A tryptophan on a helix, surrounded by an arginine-rich surface, marks the binding site on the target, an AlpA family phage regulatory protein from Pseudomonadota.

Target sequence: MEEKAATADMLPGTGYLRLAQIIGRPATRGRPATPPIIPVSRSTWWAGVKSGRYPQPTHVLGPRITAWRVEDVRSLIEQHGIMRTLR

Starting minibinder, 94 residues: MSKEEIKETKKYIKKFKKIAKKMEEKGPNEDLTEKELKVLKKLYKMAGMPEEFKGIFERYKNPKTLSEEEFDNLLEIAEYVVFKLAKLIDKAEQ

Folding the sequences together gives this model.
Amino acid sequence: MEEKAATADMLPGTGYLRLAQIIGRPATRGRPATPPIIPVSRSTWWAGVKSGRYPQPTHVLGPRITAWRVEDVRSLIEQHGIMRTLR
Amino acid sequence: MSKEEIKETKKYIKKFKKIAKKMEEKGPNEDLTEKELKVLKKLYKMAGMPEEFKGIFERYKNPKTLSEEEFDNLLEIAEYVVFKLAKLIDKAEQ
Repeated sequence: MEEKAATADMLPGTGYLRLAQIIGRPATRGRPATPPIIPVSRSTWWAGVKSGRYPQPTHVLGPRITAWRVEDVRSLIEQHGIMRTLR
Repeated sequence: MSKEEIKETKKYIKKFKKIAKKMEEKGPNEDLTEKELKVLKKLYKMAGMPEEFKGIFERYKNPKTLSEEEFDNLLEIAEYVVFKLAKLIDKAEQ
């Protein structure tokens, strides 16, 4: 029986993710909440980036745009076995 | 970086973490205080951040003029600045 990483399959196939797409964001006045993929606080995320636990960002989309490659986030999910168990 | 610069930078990073939490929770609907803006200005100066950030502080005073995306960009940039400064401190302290 092959093991499948269902959570990783929910990511876009290619491209980039912004921080709110990765860790989620609460609702604001003009926008609904963004559900997390990796439910950690912003401070936990940046501590992990600093330590190397989480991937490094890139600014290839622009100097004001901090983004993470989808494949790096996918690899993180698969390494740590973040899976949703359905009954 | 001198020991004095490291100590001052750590102080401002700690203050920024509180400001970033406020920005995340309140979004562009709540103004930053003059003290909070001073912290952001100091952090950006310490990081040597370039010309494109010059007008950011004026917009932080009036966050209602920012789209949600622009506000998110500014918060993420400020967090990236803190991350860079923290790495510089680690390198300086070896």

All structures and binding effects described here are computed predictions, not experimental measurements.

The tryptophan is the target's W46, and the binder lays its fourth helix across it and the surrounding basic residues. Each variant makes one swap in the running best, which at first is the starting design.

## Variant 1: L75->W

The binder's L75, on helix 4, rests against the target's R42. In the prediction, L75->W appears to impair binding. No reliable bound arrangement emerges, so the new contacts are unknown. Tryptophan can stack on arginine, but its ring may be too large for this space.

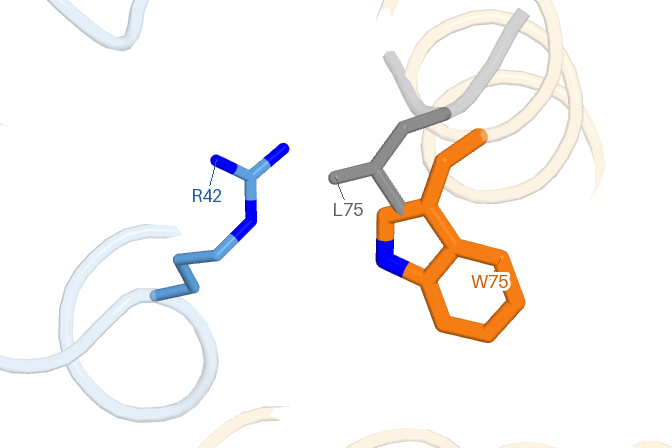
L75->W beside the target's R42, with the old side chain gray, the new one orange and target residues blue. These views use one predicted model apiece and draw its polar contacts as dashes; some don't hold up in repeat predictions, and the text doesn't count them.

## Variant 2: E68->I

On helix 4, the binder's E68 forms a salt bridge with the target's R25 and a hydrogen bond to T28. Should E68->I be made, recognition of the target is expected to deteriorate. The complex becomes uncertain, plausibly because a hydrocarbon side chain can supply neither polar interaction.

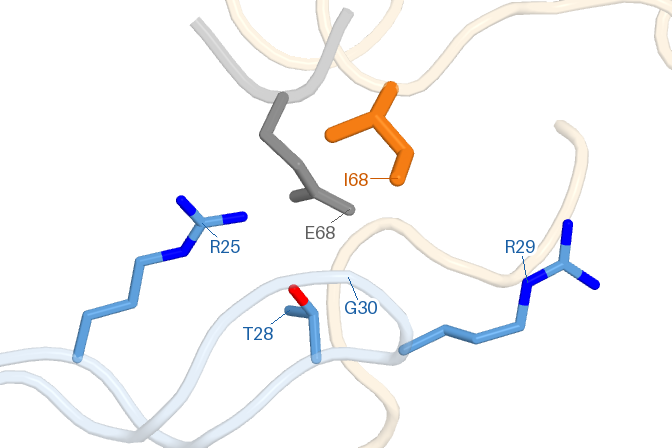
E68->I laid onto the earlier design's pose, with target residues R25, T28, R29 and G30.

## Variant 3: D90->Q

Near the end of helix 4, the binder's D90 pairs with the target's K50. The computed guess is that D90->Q weakens binding. The binder cannot be placed with confidence. Glutamine can still form hydrogen bonds, which suggests that the negative charge is what matters opposite this lysine.

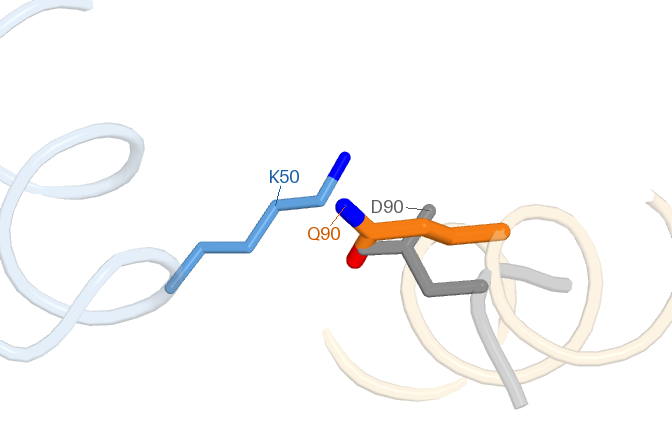
D90->Q beside the target's K50.

## Variant 4: F83->A

The binder's F83, on helix 4, lies against the target's W46, V49 and K50. With F83->A, the modelled binder appears to bind much less tightly. It finds no dependable position on the target. A methyl group probably leaves bare the hydrophobic patch that the phenyl ring covers.

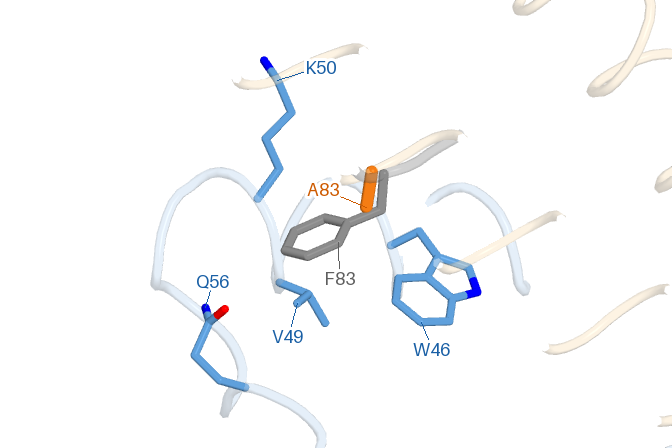
F83->A laid onto the earlier design's pose, with target residues W46, V49, K50 and Q56.

## Variant 5: Y80->N

One helical turn earlier, the binder's Y80 nestles among the target's W46, P57 and H59. Y80->N, when placed in the running best, shifts predicted binding very unfavorably. The bound structure is unresolved, but small, polar asparagine is unlikely to replace a broad aromatic face among these rings.

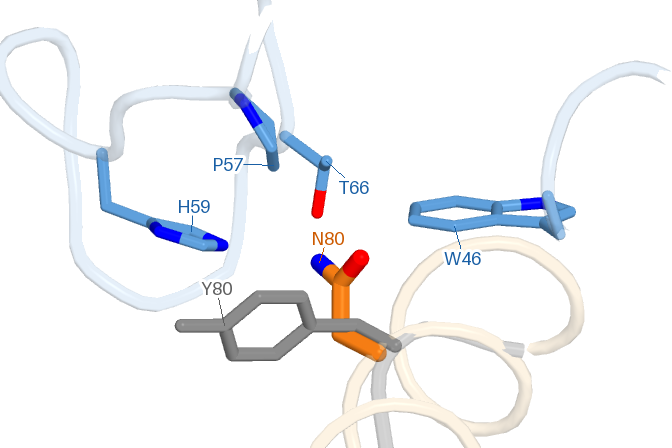
Y80->N laid onto the earlier design's pose, with target residues W46, P57, H59 and T66.

## Variant 6: D90->Y

This swap puts tyrosine in place of the binder's D90, the salt-bridge partner of the target's K50. The D90->Y variant's affinity is estimated to be far lower than that of the running best. No trustworthy complex is obtained. Like glutamine, tyrosine removes the charge, and its bulk may explain the heavier penalty.

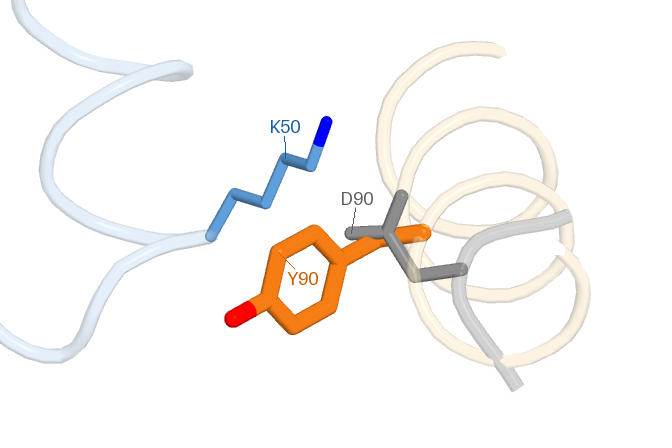
D90->Y beside the target's K50.

## Variant 7: E76->Y

The binder's E76, on helix 4, makes a salt bridge with the target's R18 and leans on L19. E76->Y appears to impair modelled binding severely. How this variant would sit is unclear. The likely cost is the loss of an acid in basic surroundings, perhaps compounded by crowding from the ring.

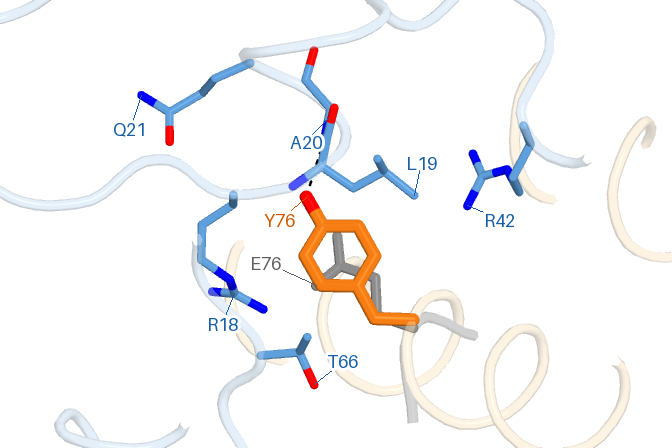
E76->Y with target residues R18, L19, A20, Q21, R42 and T66.

## Variant 8: E76->D

Here the same binder glutamate, which meets the target's R18 and L19, is shortened by one methylene group. Should E76->D be made, recognition of the target is predicted to improve greatly, and the swap is carried forward into the running best.

D76 gives up the old contacts and forms a salt bridge with the target's R42. Elsewhere, the binder's E69 settles against the target's R18, and the binder's D72 against the target's R25. The shorter acid seems to keep the useful charge while letting neighboring acids fit the arginines more closely.

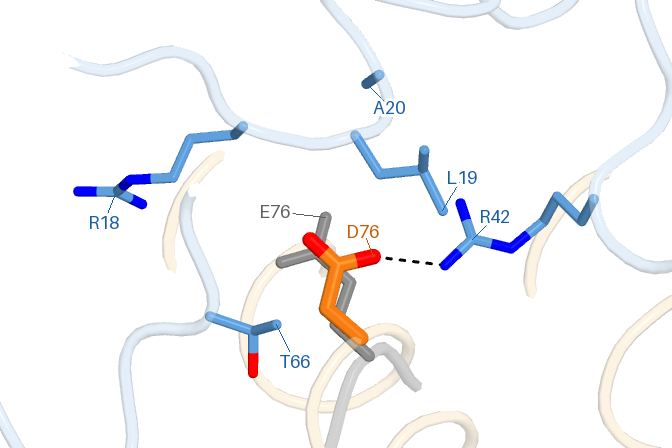
E76->D with target residues R18, L19, A20, R42 and T66.

## Variant 9: E79->K

On helix 4, the binder's E79 pairs with the target's R42 and lies against W46. The computed expectation is that E79->K weakens binding sharply. No convincing docked arrangement remains. Reversing the charge probably turns attraction to that arginine into repulsion.

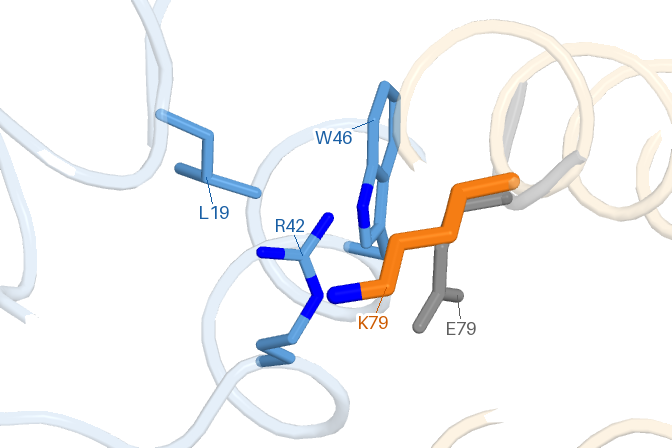
E79->K laid onto the earlier design's pose, with target residues L19, R42 and W46.

## Variant 10: E24->F

From helix 1, the binder's E24 contacts the target's P26 and R42. With E24->F, the binder is predicted to hold the target far less tightly.

F24 spreads over the target's A20, I23, G24, R25 and R42. The binder's E25, D76 and E79 gain contacts with the target's P26, R18 and R42, respectively. However, the binder's E69 loses its salt bridge and packing with the target's R18, and the binder's D72 no longer rests on the target's R25. The ring may nudge helix 4 out of its preferred fit, a cost that the added contacts do not repay.

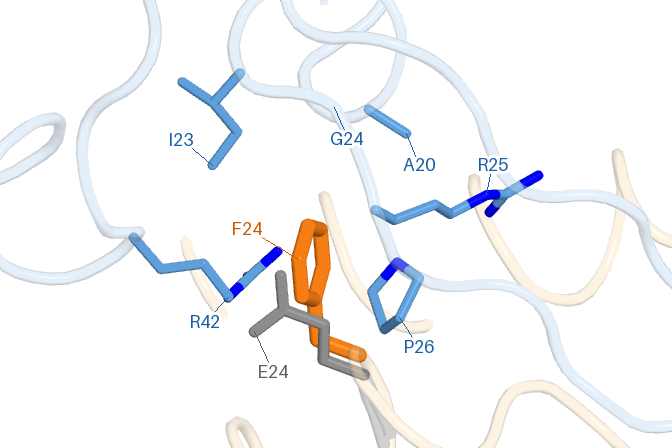
E24->F with target residues A20, I23, G24, R25, P26 and R42.

## Variant 11: F53->A

The binder's F53, on helix 3, presses against R64 in a target loop. F53->A, when placed in the running best, brings a large unfavorable shift in computed binding. The binder's placement becomes doubtful. Removing the ring presumably deprives the arginine of a supporting surface and might also loosen the binder's own fold.

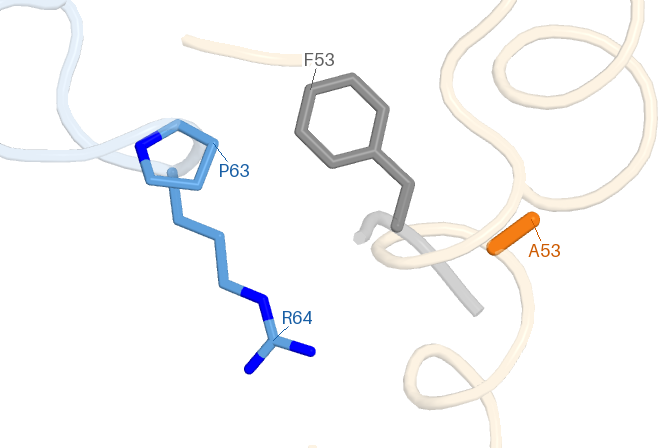
F53->A with target residues P63 and R64.

## Variant 12: K54->Q

Next along helix 3, the binder's K54 has a backbone hydrogen bond with the target's R64. The K54->Q variant's affinity is estimated to be much lower than that of the running best. Q54 keeps no lasting contact with the target, although the binder's N29 gains a hydrogen bond to the backbone of the target's R29. The contacts do not explain why this side-chain change should cost so much.

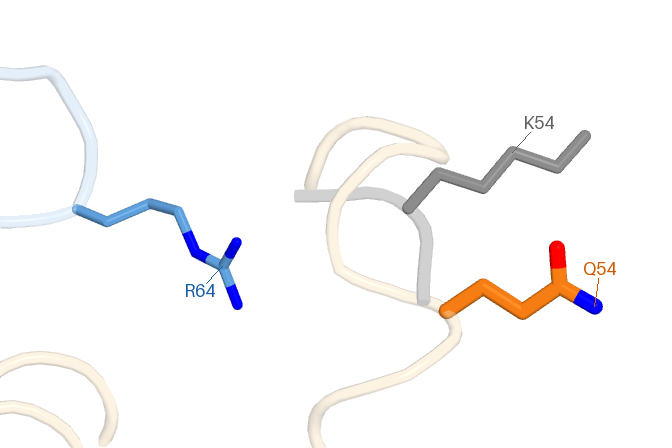
K54->Q beside the target's R64.

## Variant 13: D76->H

The binder's D76 forms a salt bridge with the target's R42. D76->H appears to impair predicted binding greatly, and no well-defined complex results. Histidine, like tyrosine at this position, is a ring without negative charge, so the series suggests a preference for an acid, especially a short one.

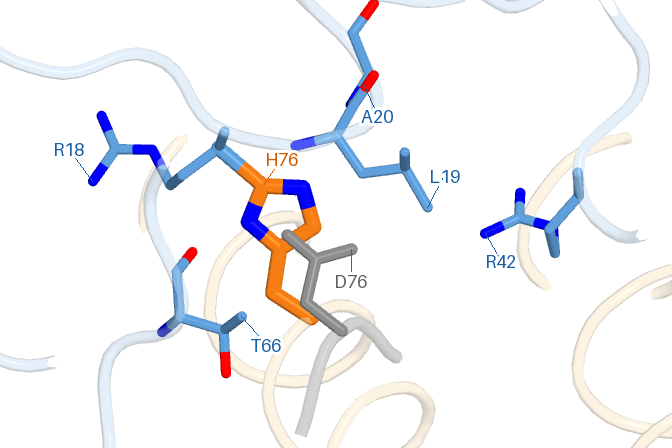
D76->H with target residues R18, L19, A20, R42 and T66.

## Variant 14: N73->E

On helix 4, the binder's N73 makes a hydrogen bond to the target's R18. Should N73->E be made, recognition of the target is expected to deteriorate steeply.

E73 only grazes the target's R18, R64 and I65. The binder's E24, E69 and D72 lose their packing against the target's R42, R18 and R25, respectively, while its E79 gains packing on R42. The longer side chain probably fits poorly and unsettles its neighbors.

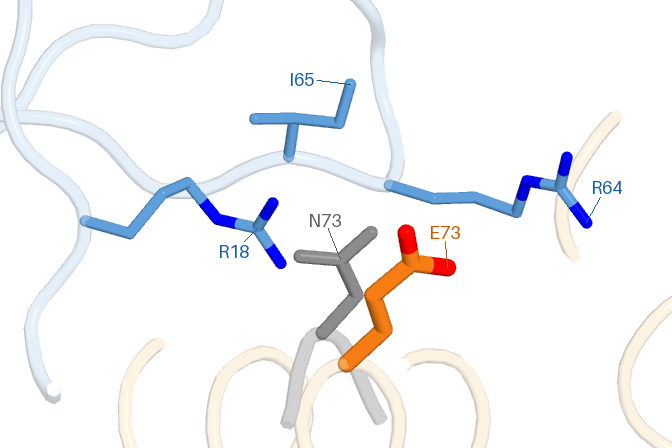
N73->E with target residues R18, R64 and I65.

## Variant 15: N73->D

This swap turns the binder's N73, hydrogen-bonded to the target's R18, into an acid of similar size. The computed guess is that N73->D weakens binding.

D73 forms a salt bridge with R18, but the binder's E69 loses its own bridge and packing there, and the binder's D72 loses its packing on the target's R25. Aspartate seems to fit better than glutamate, yet either acid may compete with E69 for the same arginine.

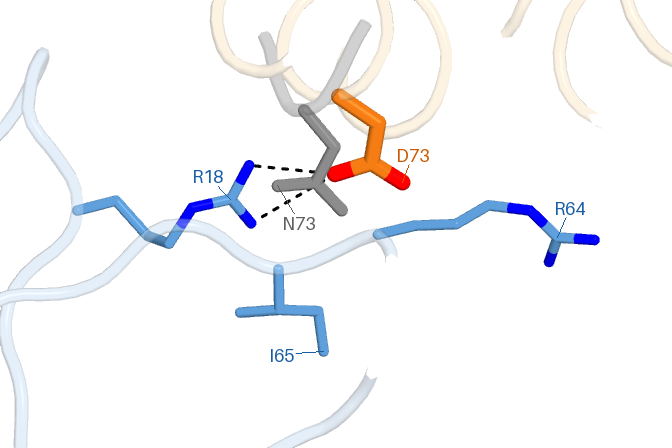
N73->D with target residues R18, R64 and I65.

## Variant 16: I77->L

In the running best, I77 on helix 4 only brushes the target's H59, P63, R64 and T66. With I77->L, the modelled binder appears to bind much more tightly, and this variant becomes the running best.

L77 rests against the target's R64, and the binder's E79 gains a hydrogen bond to the target's W46, although the binder's D72 loses its packing on the target's R25. Leucine branches one carbon farther from the backbone and suits a helix better than isoleucine, which may help it seat against the loop.

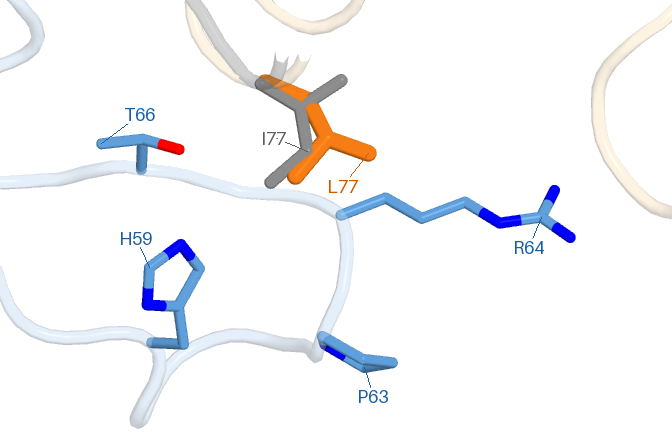
I77->L with target residues H59, P63, R64 and T66.

## Variant 17: K26->E

The binder's K26, on helix 1, makes only glancing contact with the target's T28. K26->E, when placed in the running best, leaves predicted binding about where it was, and the swap is not kept. E26 likewise skims T28, while the binder's L77 loses its packing on the target's R64. Position 26 is probably too peripheral for its charge to matter much.

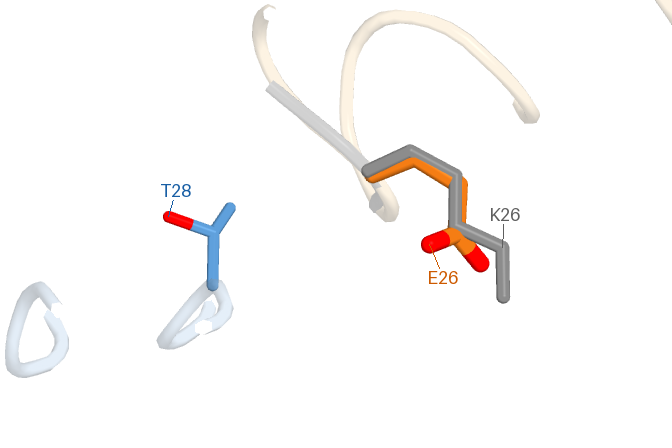
K26->E beside the target's T28.

## The overall best design

The best design is variant 16, which carries E76->D and I77->L and is predicted to bind far better than the start.

Its sequence: MSKEEIKETKKYIKKFKKIAKKMEEKGPNEDLTEKELKVLKKLYKMAGMPEEFKGIFERYKNPKTLSEEEFDNLLDLAEYVVFKLAKLIDKAEQ

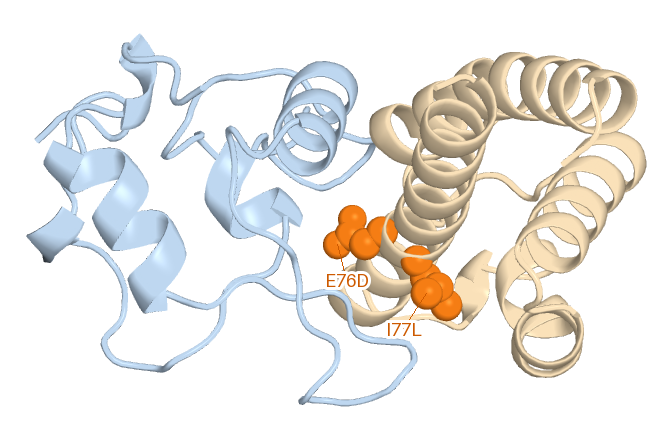
The whole final complex, with the target pale blue, the binder pale orange and the side chains that differ from the start as orange spheres.

The predictions favor a binder whose fourth helix carries most of the interface. They favor aromatic side chains at binder positions 80 and 83, around the target's W46, and leucines at 75 and 77, against the target's R42 and R64. Acids flank this patch: the binder's E68 and D72 face the target's R25, E69 faces R18, D76 and E79 face R42, and D90 faces K50. Position 76 does best with the shorter acid, and position 73 with neutral asparagine. Outside this helix, the predictions favor keeping the binder's E24, F53 and K54.

They disfavor shrinking the aromatics, removing or reversing the paired charges, and putting rings at binder positions 24, 75, 76 or 90. Even on so basic a target, an extra acid is no sure gain, since its length and the availability of a partner appear to matter as much as its charge.